# Changing an antibody Fv against ThiS

The target is thiamine biosynthesis protein ThiS from Acetobacteraceae.

Target sequence: MTDTSLAGTRTAPTLRITVNGEALSLAAGVSVAGLLDHLGLPRRKIAVERNLEIVPRSLYDETLLSDGDQIEIVHFIGGG

Starting Fv, with its heavy chain (HC) and light chain (LC) each numbered sequentially: VH: QLQLQESGPGLVKPSETLTLTCTVSGGSINNEYDYWVWIRQPPGKGLEWIGHIIFTEMPFYNPSLKSRVTVSVDTSKNQFSLKLNSVAATDTALYYCARFGYLGGAYAFDIWGQGTLVTVSS VL: QSALTQPASVSGSPGQSITISCTGTSSNVRILNHLSWYQQHPGKAPELMIYKASNRASGVSDRFSGSKSGNTASLTISGLQAEDEADYYCSSKLSMKELVFGGGTKLTVL

Nothing here is measured: all structures and effects on binding are a model's predictions.

## HC Lys102

What does lysine in place of HC Tyr102 do?

Prediction: Binding is improved in the model. The tyrosine in CDR-H3 only grazes target Glu53, whereas lysine forms a salt bridge with it, so charge pairing probably explains the gain. This mutant becomes the parent sequence.

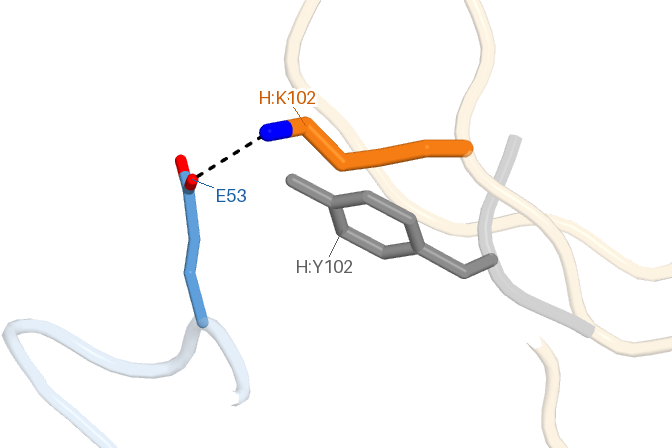
Lysine (orange) in place of HC Tyr102 (gray), with target Glu53 in blue. Each close-up shows one of several predicted models, with close polar atoms joined by dashes; the description keeps to bonds found in a majority of the models.

## HC Val58, HC Tyr105, LC Glu30

What follows from valine in place of HC Met58, tyrosine in place of HC Gly105 and glutamate in place of LC Arg30?

Prediction: The mutant underperforms in silico. In CDR-H2, the shorter valine keeps target Val74 but gives up Ile46, Ala47 and Phe76. Glutamate loses arginine's hydrogen bond to target Gln70, while tyrosine adds packing against target Glu53 and Leu59. The pose also shifts, making the cause hard to isolate.

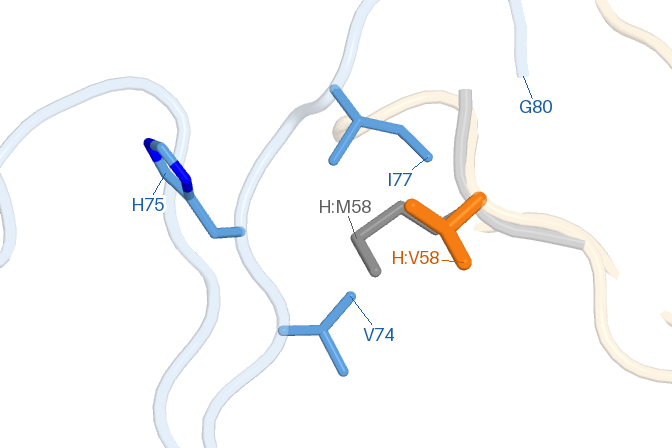
Valine in place of HC Met58, with the old binder laid onto the new pose, near target Val74 and His75.

## HC Lys35, HC Leu54, LC Glu95

How does the Fv fare with lysine in place of HC Tyr35, leucine in place of HC Ile54 and glutamate in place of LC Ser95?

Prediction: It is far less likely to bind, by the model. Lysine gains a salt bridge to target Glu49, but the new glutamate sits near the like charge of target Glu72, and HC Phe55 loses its packing on target Ala47, Ile54 and Arg57. These costs may outweigh the bridge.

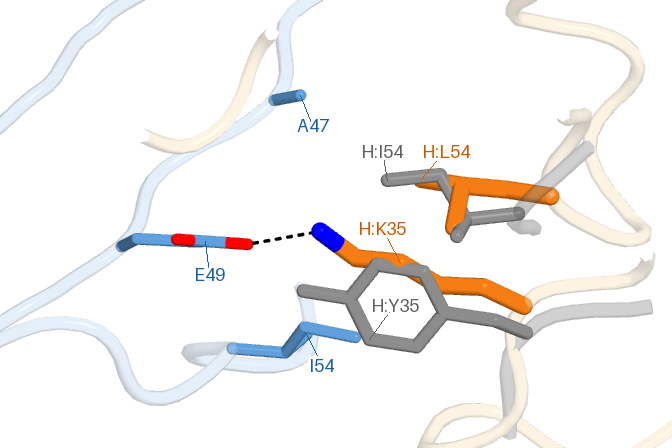
Lysine in place of HC Tyr35 and leucine in place of HC Ile54, with target Ala47, Glu49 and Ile54.

## HC Ile55, LC Ile30, LC Arg95

What about isoleucine in place of HC Phe55, isoleucine in place of LC Arg30 and arginine in place of LC Ser95?

Prediction: Computed binding is sharply reduced. The phenylalanine in CDR-H2 rests against target Ala47, Ile54 and Arg57, while its replacement merely brushes Ala47. LC position 30 also lets go of target Gln70. A new salt bridge from LC Arg95 to target Glu72 apparently cannot compensate.

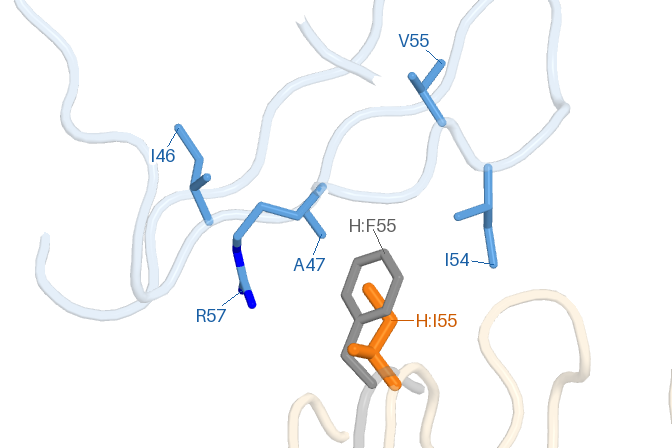
Isoleucine in place of HC Phe55, with target Ala47, Ile54 and Arg57.

## HC Glu33, HC Phe58, LC Gln31

Take glutamate in place of HC Tyr33, phenylalanine in place of HC Met58 and glutamine in place of LC Ile31. Which way does it go?

Prediction: The combination is computed to be favorable. Phenylalanine keeps methionine's contacts and adds target Lys45. HC position 33 stops packing on target Pro56, but neighboring HC Glu32 gains a salt bridge to target Arg57. LC position 31 stays peripheral. No single change can be credited, and all three enter the parent sequence.

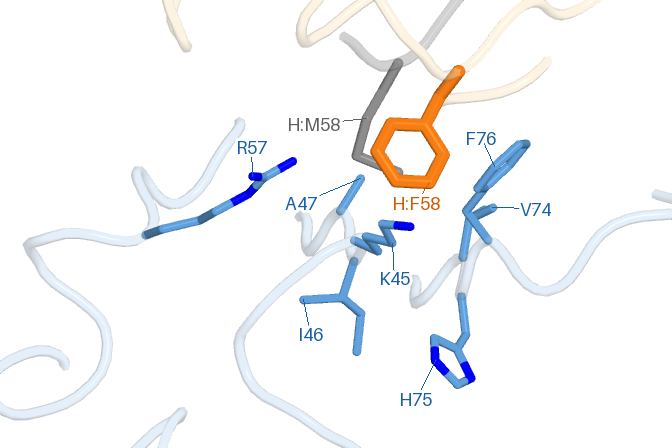
Phenylalanine in place of HC Met58, with target Lys45, Ile46, Ala47, Val74 and Phe76.

## HC Tyr58, HC Arg102, LC Phe97

What is the effect of tyrosine in place of HC Phe58, arginine in place of HC Lys102 and phenylalanine in place of LC Lys97?

Prediction: The modelled effect is strongly negative. Tyrosine hydrogen-bonds to the backbone of target Lys45 and Ile46 but leaves Val74, which LC Phe97 now contacts. Arginine preserves the bridge to target Glu53. Burying a hydroxyl may be costly, though the contacts do not explain so large a drop.

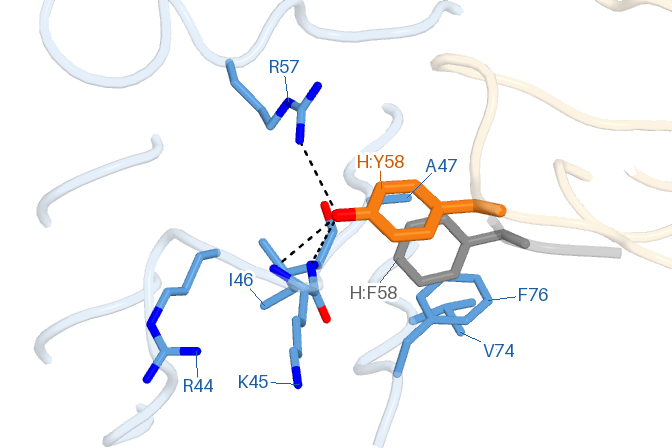
Tyrosine in place of HC Phe58, with target Lys45, Ile46, Val74 and Phe76.

## HC Leu55, HC Trp107, LC Gly28

How do leucine in place of HC Phe55, tryptophan in place of HC Tyr107 and glycine in place of LC Asn28 compare with the parent sequence?

Prediction: Together they underperform badly in silico. Leucine makes little contact with the target patch that phenylalanine covers. Tryptophan still meets target Glu53 but lacks tyrosine's hydrogen bond to the Ile54 backbone. HC Glu32 also parts from target Arg57, so several losses may add up.

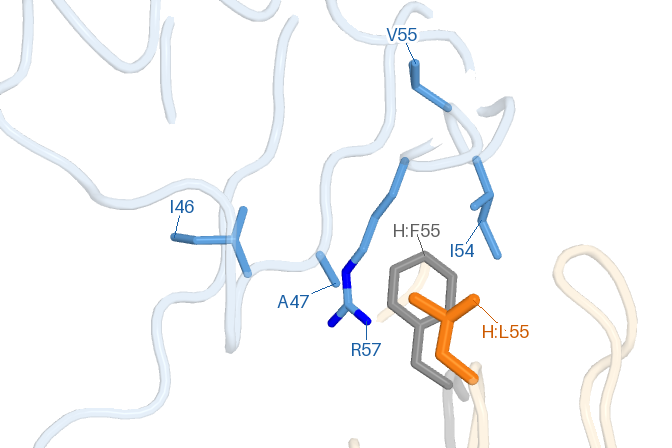
Leucine in place of HC Phe55, with target Ala47, Ile54 and Arg57.

## HC Pro55, HC Arg102, LC His30

What happens with proline in place of HC Phe55, arginine in place of HC Lys102 and histidine in place of LC Arg30?

Prediction: Expected binding is reduced. Histidine hydrogen-bonds to target Asn51 and arginine still pairs with target Glu53, but proline retains only target Ile54. Target Arg57 loses both the aromatic ring and its salt bridges to HC Glu32 and HC Glu57, a plausible source of the decline.

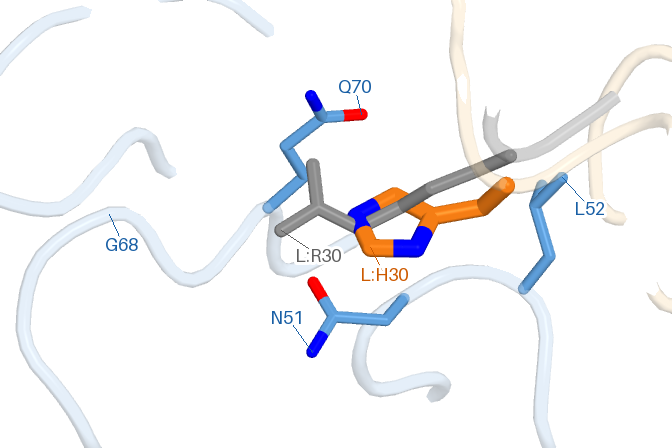
Histidine in place of LC Arg30, with target Asn51, Leu52 and Gln70.

## HC Met58, LC Ile31, LC Leu93

Consider methionine in place of HC Phe58, isoleucine in place of LC Gln31 and leucine in place of LC Lys93. What results?

Prediction: This mutant is more likely to bind, by the model. The first two changes restore starting residues with the same contacts as those they replace. Leucine, in CDR-L3, gives up lysine's salt bridge to target Glu49 and hydrogen bond to the Leu52 backbone. Elsewhere, HC Glu32 gains hydrogen bonds to target Ser58.

Perhaps lysine's bonds do not repay the cost of shedding water, but the contacts leave this unsettled. All three changes pass into the parent sequence.

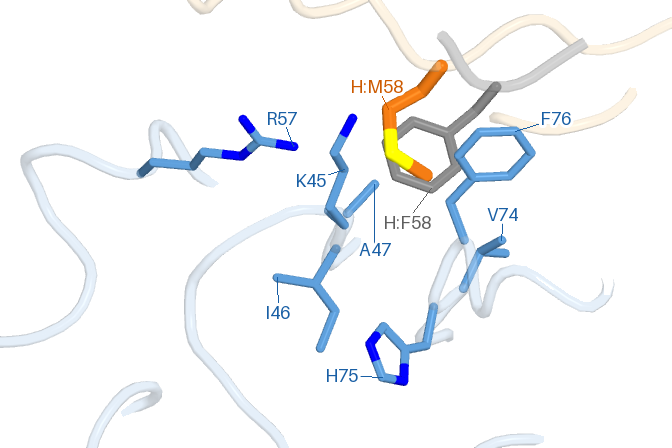
Methionine in place of HC Phe58, with target Lys45, Ile46, Ala47, Val74 and Phe76.

## HC Asp57, HC Phe102, LC Tyr95

Where do aspartate in place of HC Glu57, phenylalanine in place of HC Lys102 and tyrosine in place of LC Ser95 lead?

Prediction: The set is computed to be highly unfavorable. The Fv adopts a different pose, with aspartate pairing with target Lys45 instead of Arg57. Phenylalanine lies against target Ile54 and Pro56 but cannot form the salt bridge to Glu53, which likely matters. Tyrosine only skims target Val74.

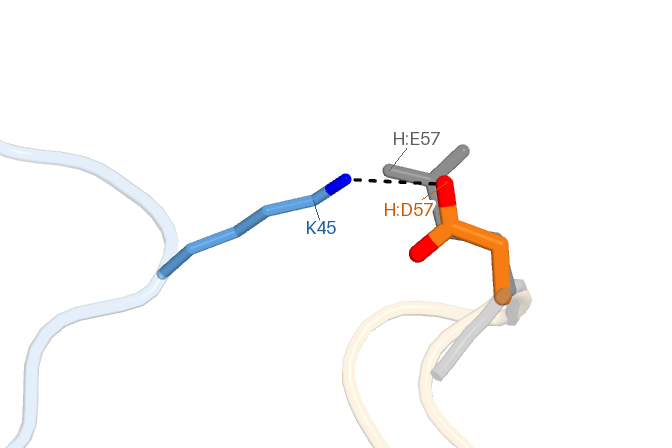
Aspartate in place of HC Glu57, with the old binder laid onto the new pose, beside target Lys45.

## LC Asn34

What does asparagine in place of LC His34 do?

Prediction: The computed effect is negative. Histidine in CDR-L1 sits against target Leu52 and Glu53, while the smaller asparagine finds no lasting contact. With nothing else changed, the ring's packing appears useful.

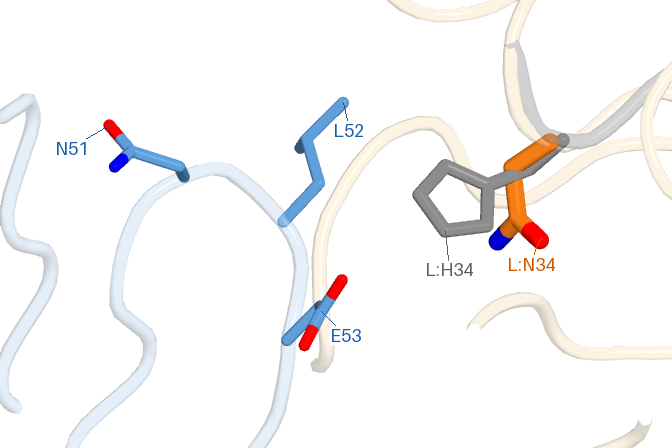
Asparagine in place of LC His34, with target Asn51, Leu52 and Glu53.

## HC Gln55, HC Ile58, LC Val94

How about glutamine in place of HC Phe55, isoleucine in place of HC Met58 and valine in place of LC Leu94?

Prediction: Modelled binding is essentially unchanged, and the parent sequence stays. Glutamine packs against and hydrogen-bonds to target Arg57, which isoleucine, leucine and proline at this position all fail to hold. Reaching that arginine may therefore matter more than aromaticity. HC Ile58 retains target Lys45, Ala47 and Phe76, and LC position 94 remains marginal.

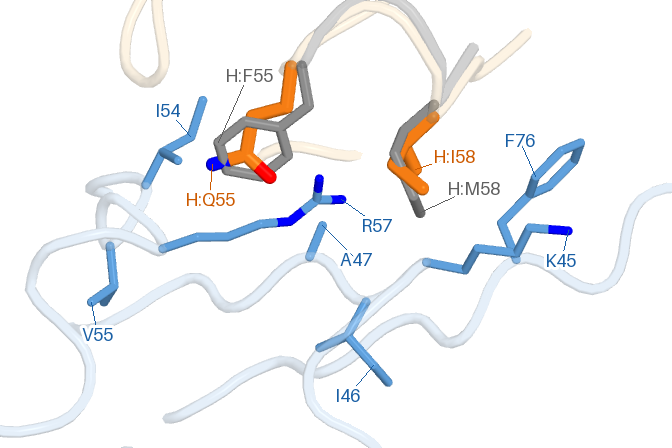
Isoleucine in place of HC Met58 and glutamine in place of HC Phe55, with target Lys45, Ala47, Arg57 and Phe76.

## HC Asp32, HC Val107, LC Leu96

What comes of aspartate in place of HC Glu32, valine in place of HC Tyr107 and leucine in place of LC Met96?

Prediction: The model makes binding much less likely. Aspartate keeps its hydrogen bonds but packs less, valine loses target Glu53 and Ile54, and leucine no longer covers target Val48 or Glu72. The bridge from HC Lys102 to target Glu53 also disappears. Shorter reach may be the common problem.

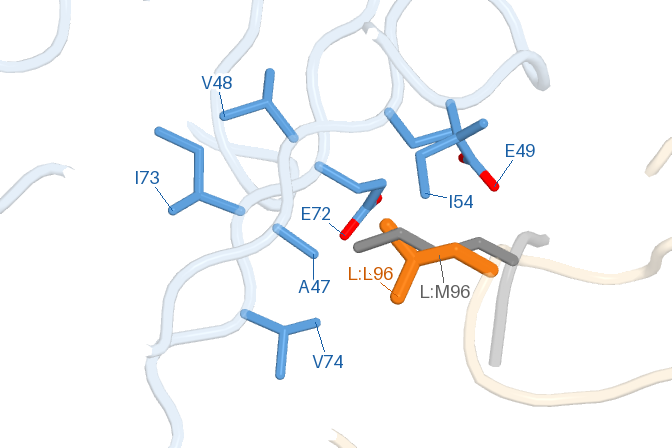
Leucine in place of LC Met96, with target Ala47, Val48, Glu49, Glu72 and Val74.

## HC Gly56

How does glycine in place of HC Thr56 fare?

Prediction: It is computed to be very unfavorable. Neither residue has a stable contact with the target, so direct interactions cannot explain this. Glycine may loosen CDR-H2. Elsewhere, HC Ile54 loses target Ile54, and HC Glu32 loses its bonds to the backbone of target Arg57 and Ser58.

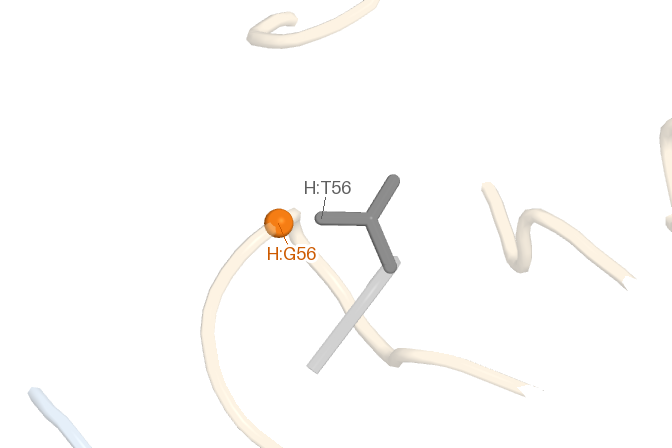
Glycine in place of HC Thr56, with no target residue close enough to draw.

## HC Asp32, HC Tyr58, LC Thr30

What should we expect from aspartate in place of HC Glu32, tyrosine in place of HC Met58 and threonine in place of LC Arg30?

Prediction: In silico, the mutant underperforms. Aspartate trades its hold on target Ser58 for a salt bridge with Arg57. Tyrosine bonds to the backbone of target Lys45 but abandons Ile46, Ala47 and Val74, and threonine loses target Gln70. The new polar bonds seem insufficient to offset these losses.

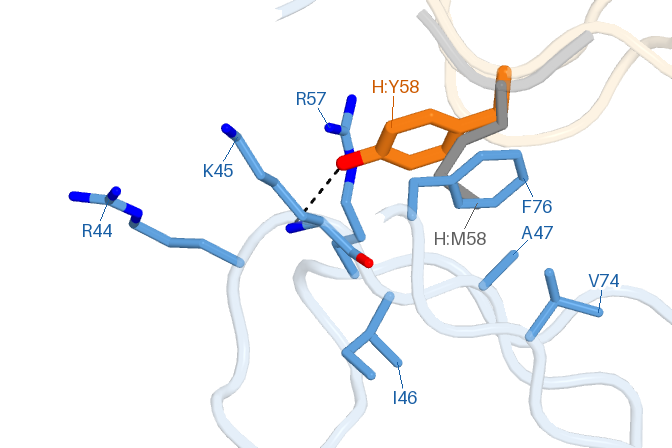
Tyrosine in place of HC Met58, with target Lys45, Ile46, Ala47, Val74 and Phe76.

## HC Leu33, HC Trp35, HC Trp57

What happens with leucine in place of HC Glu33, tryptophan in place of HC Tyr35 and tryptophan in place of HC Glu57?

Prediction: Computed binding is greatly reduced. HC Trp57 lies against target Lys45 and Phe76 but forfeits the salt bridge to Arg57. HC Trp35 still meets target Ile54, and leucine finds no partner. HC Glu32 also loses target Arg57, suggesting that extra bulk cannot replace these interactions.

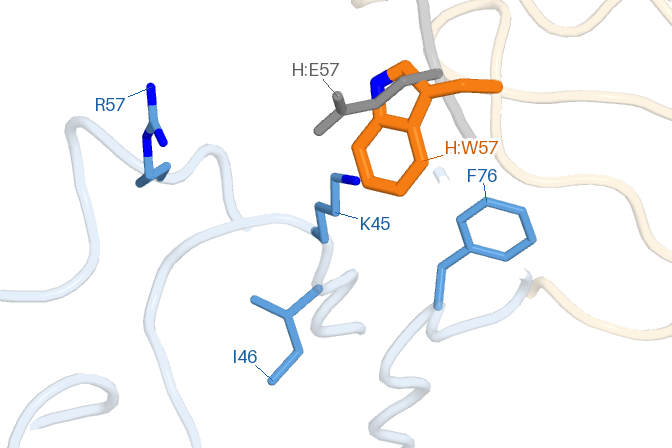
Tryptophan in place of HC Glu57, with target Lys45, Arg57 and Phe76.

## What does ThiS want from a binder?

The best design carries glutamate in place of HC Tyr33, lysine in place of HC Tyr102 and leucine in place of LC Lys93. It far outperforms the starting Fv in silico, and its interface is predicted with confidence.

Its sequence: VH: QLQLQESGPGLVKPSETLTLTCTVSGGSINNEEDYWVWIRQPPGKGLEWIGHIIFTEMPFYNPSLKSRVTVSVDTSKNQFSLKLNSVAATDTALYYCARFGKLGGAYAFDIWGQGTLVTVSS VL: QSALTQPASVSGSPGQSITISCTGTSSNVRILNHLSWYQQHPGKAPELMIYKASNRASGVSDRFSGSKSGNTASLTISGLQAEDEADYYCSSLLSMKELVFGGGTKLTVL

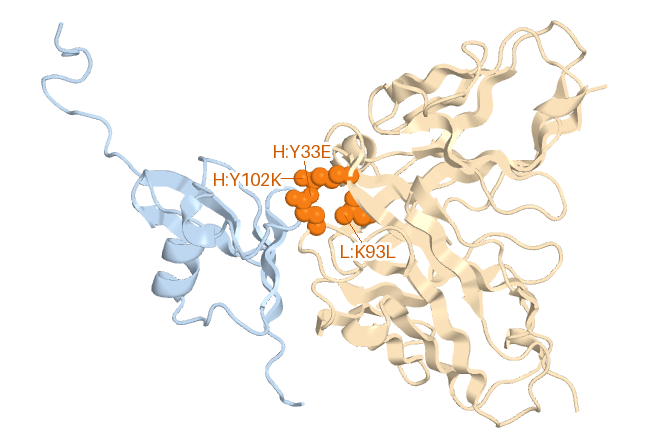
The whole complex, with the target pale blue, the binder pale orange and side chains that differ from the start as orange spheres.

The predictions favor a positive charge facing target Glu53, with lysine at HC position 102 the best-supported choice. They also favor enclosing target Arg57 with glutamates at HC positions 32 and 57 and phenylalanine at HC position 55, where glutamine appears tolerated.

Over the target's strands around Ala47 and Val74, the model prefers long nonpolar side chains: methionine or phenylalanine at HC position 58 and methionine at LC position 96. Along target Leu52 to Ile54, it favors the rings of LC His34, HC Tyr35 and HC Tyr107, with LC Arg30 reaching Gln70. Much of this rests on combined changes and remains an inference.

The predictions argue against shortening these side chains, putting tyrosine at HC position 58 or glycine at HC position 56, and placing an acid beside target Glu72. In these mutants, a new salt bridge or hydrogen bond seldom makes up for lost packing.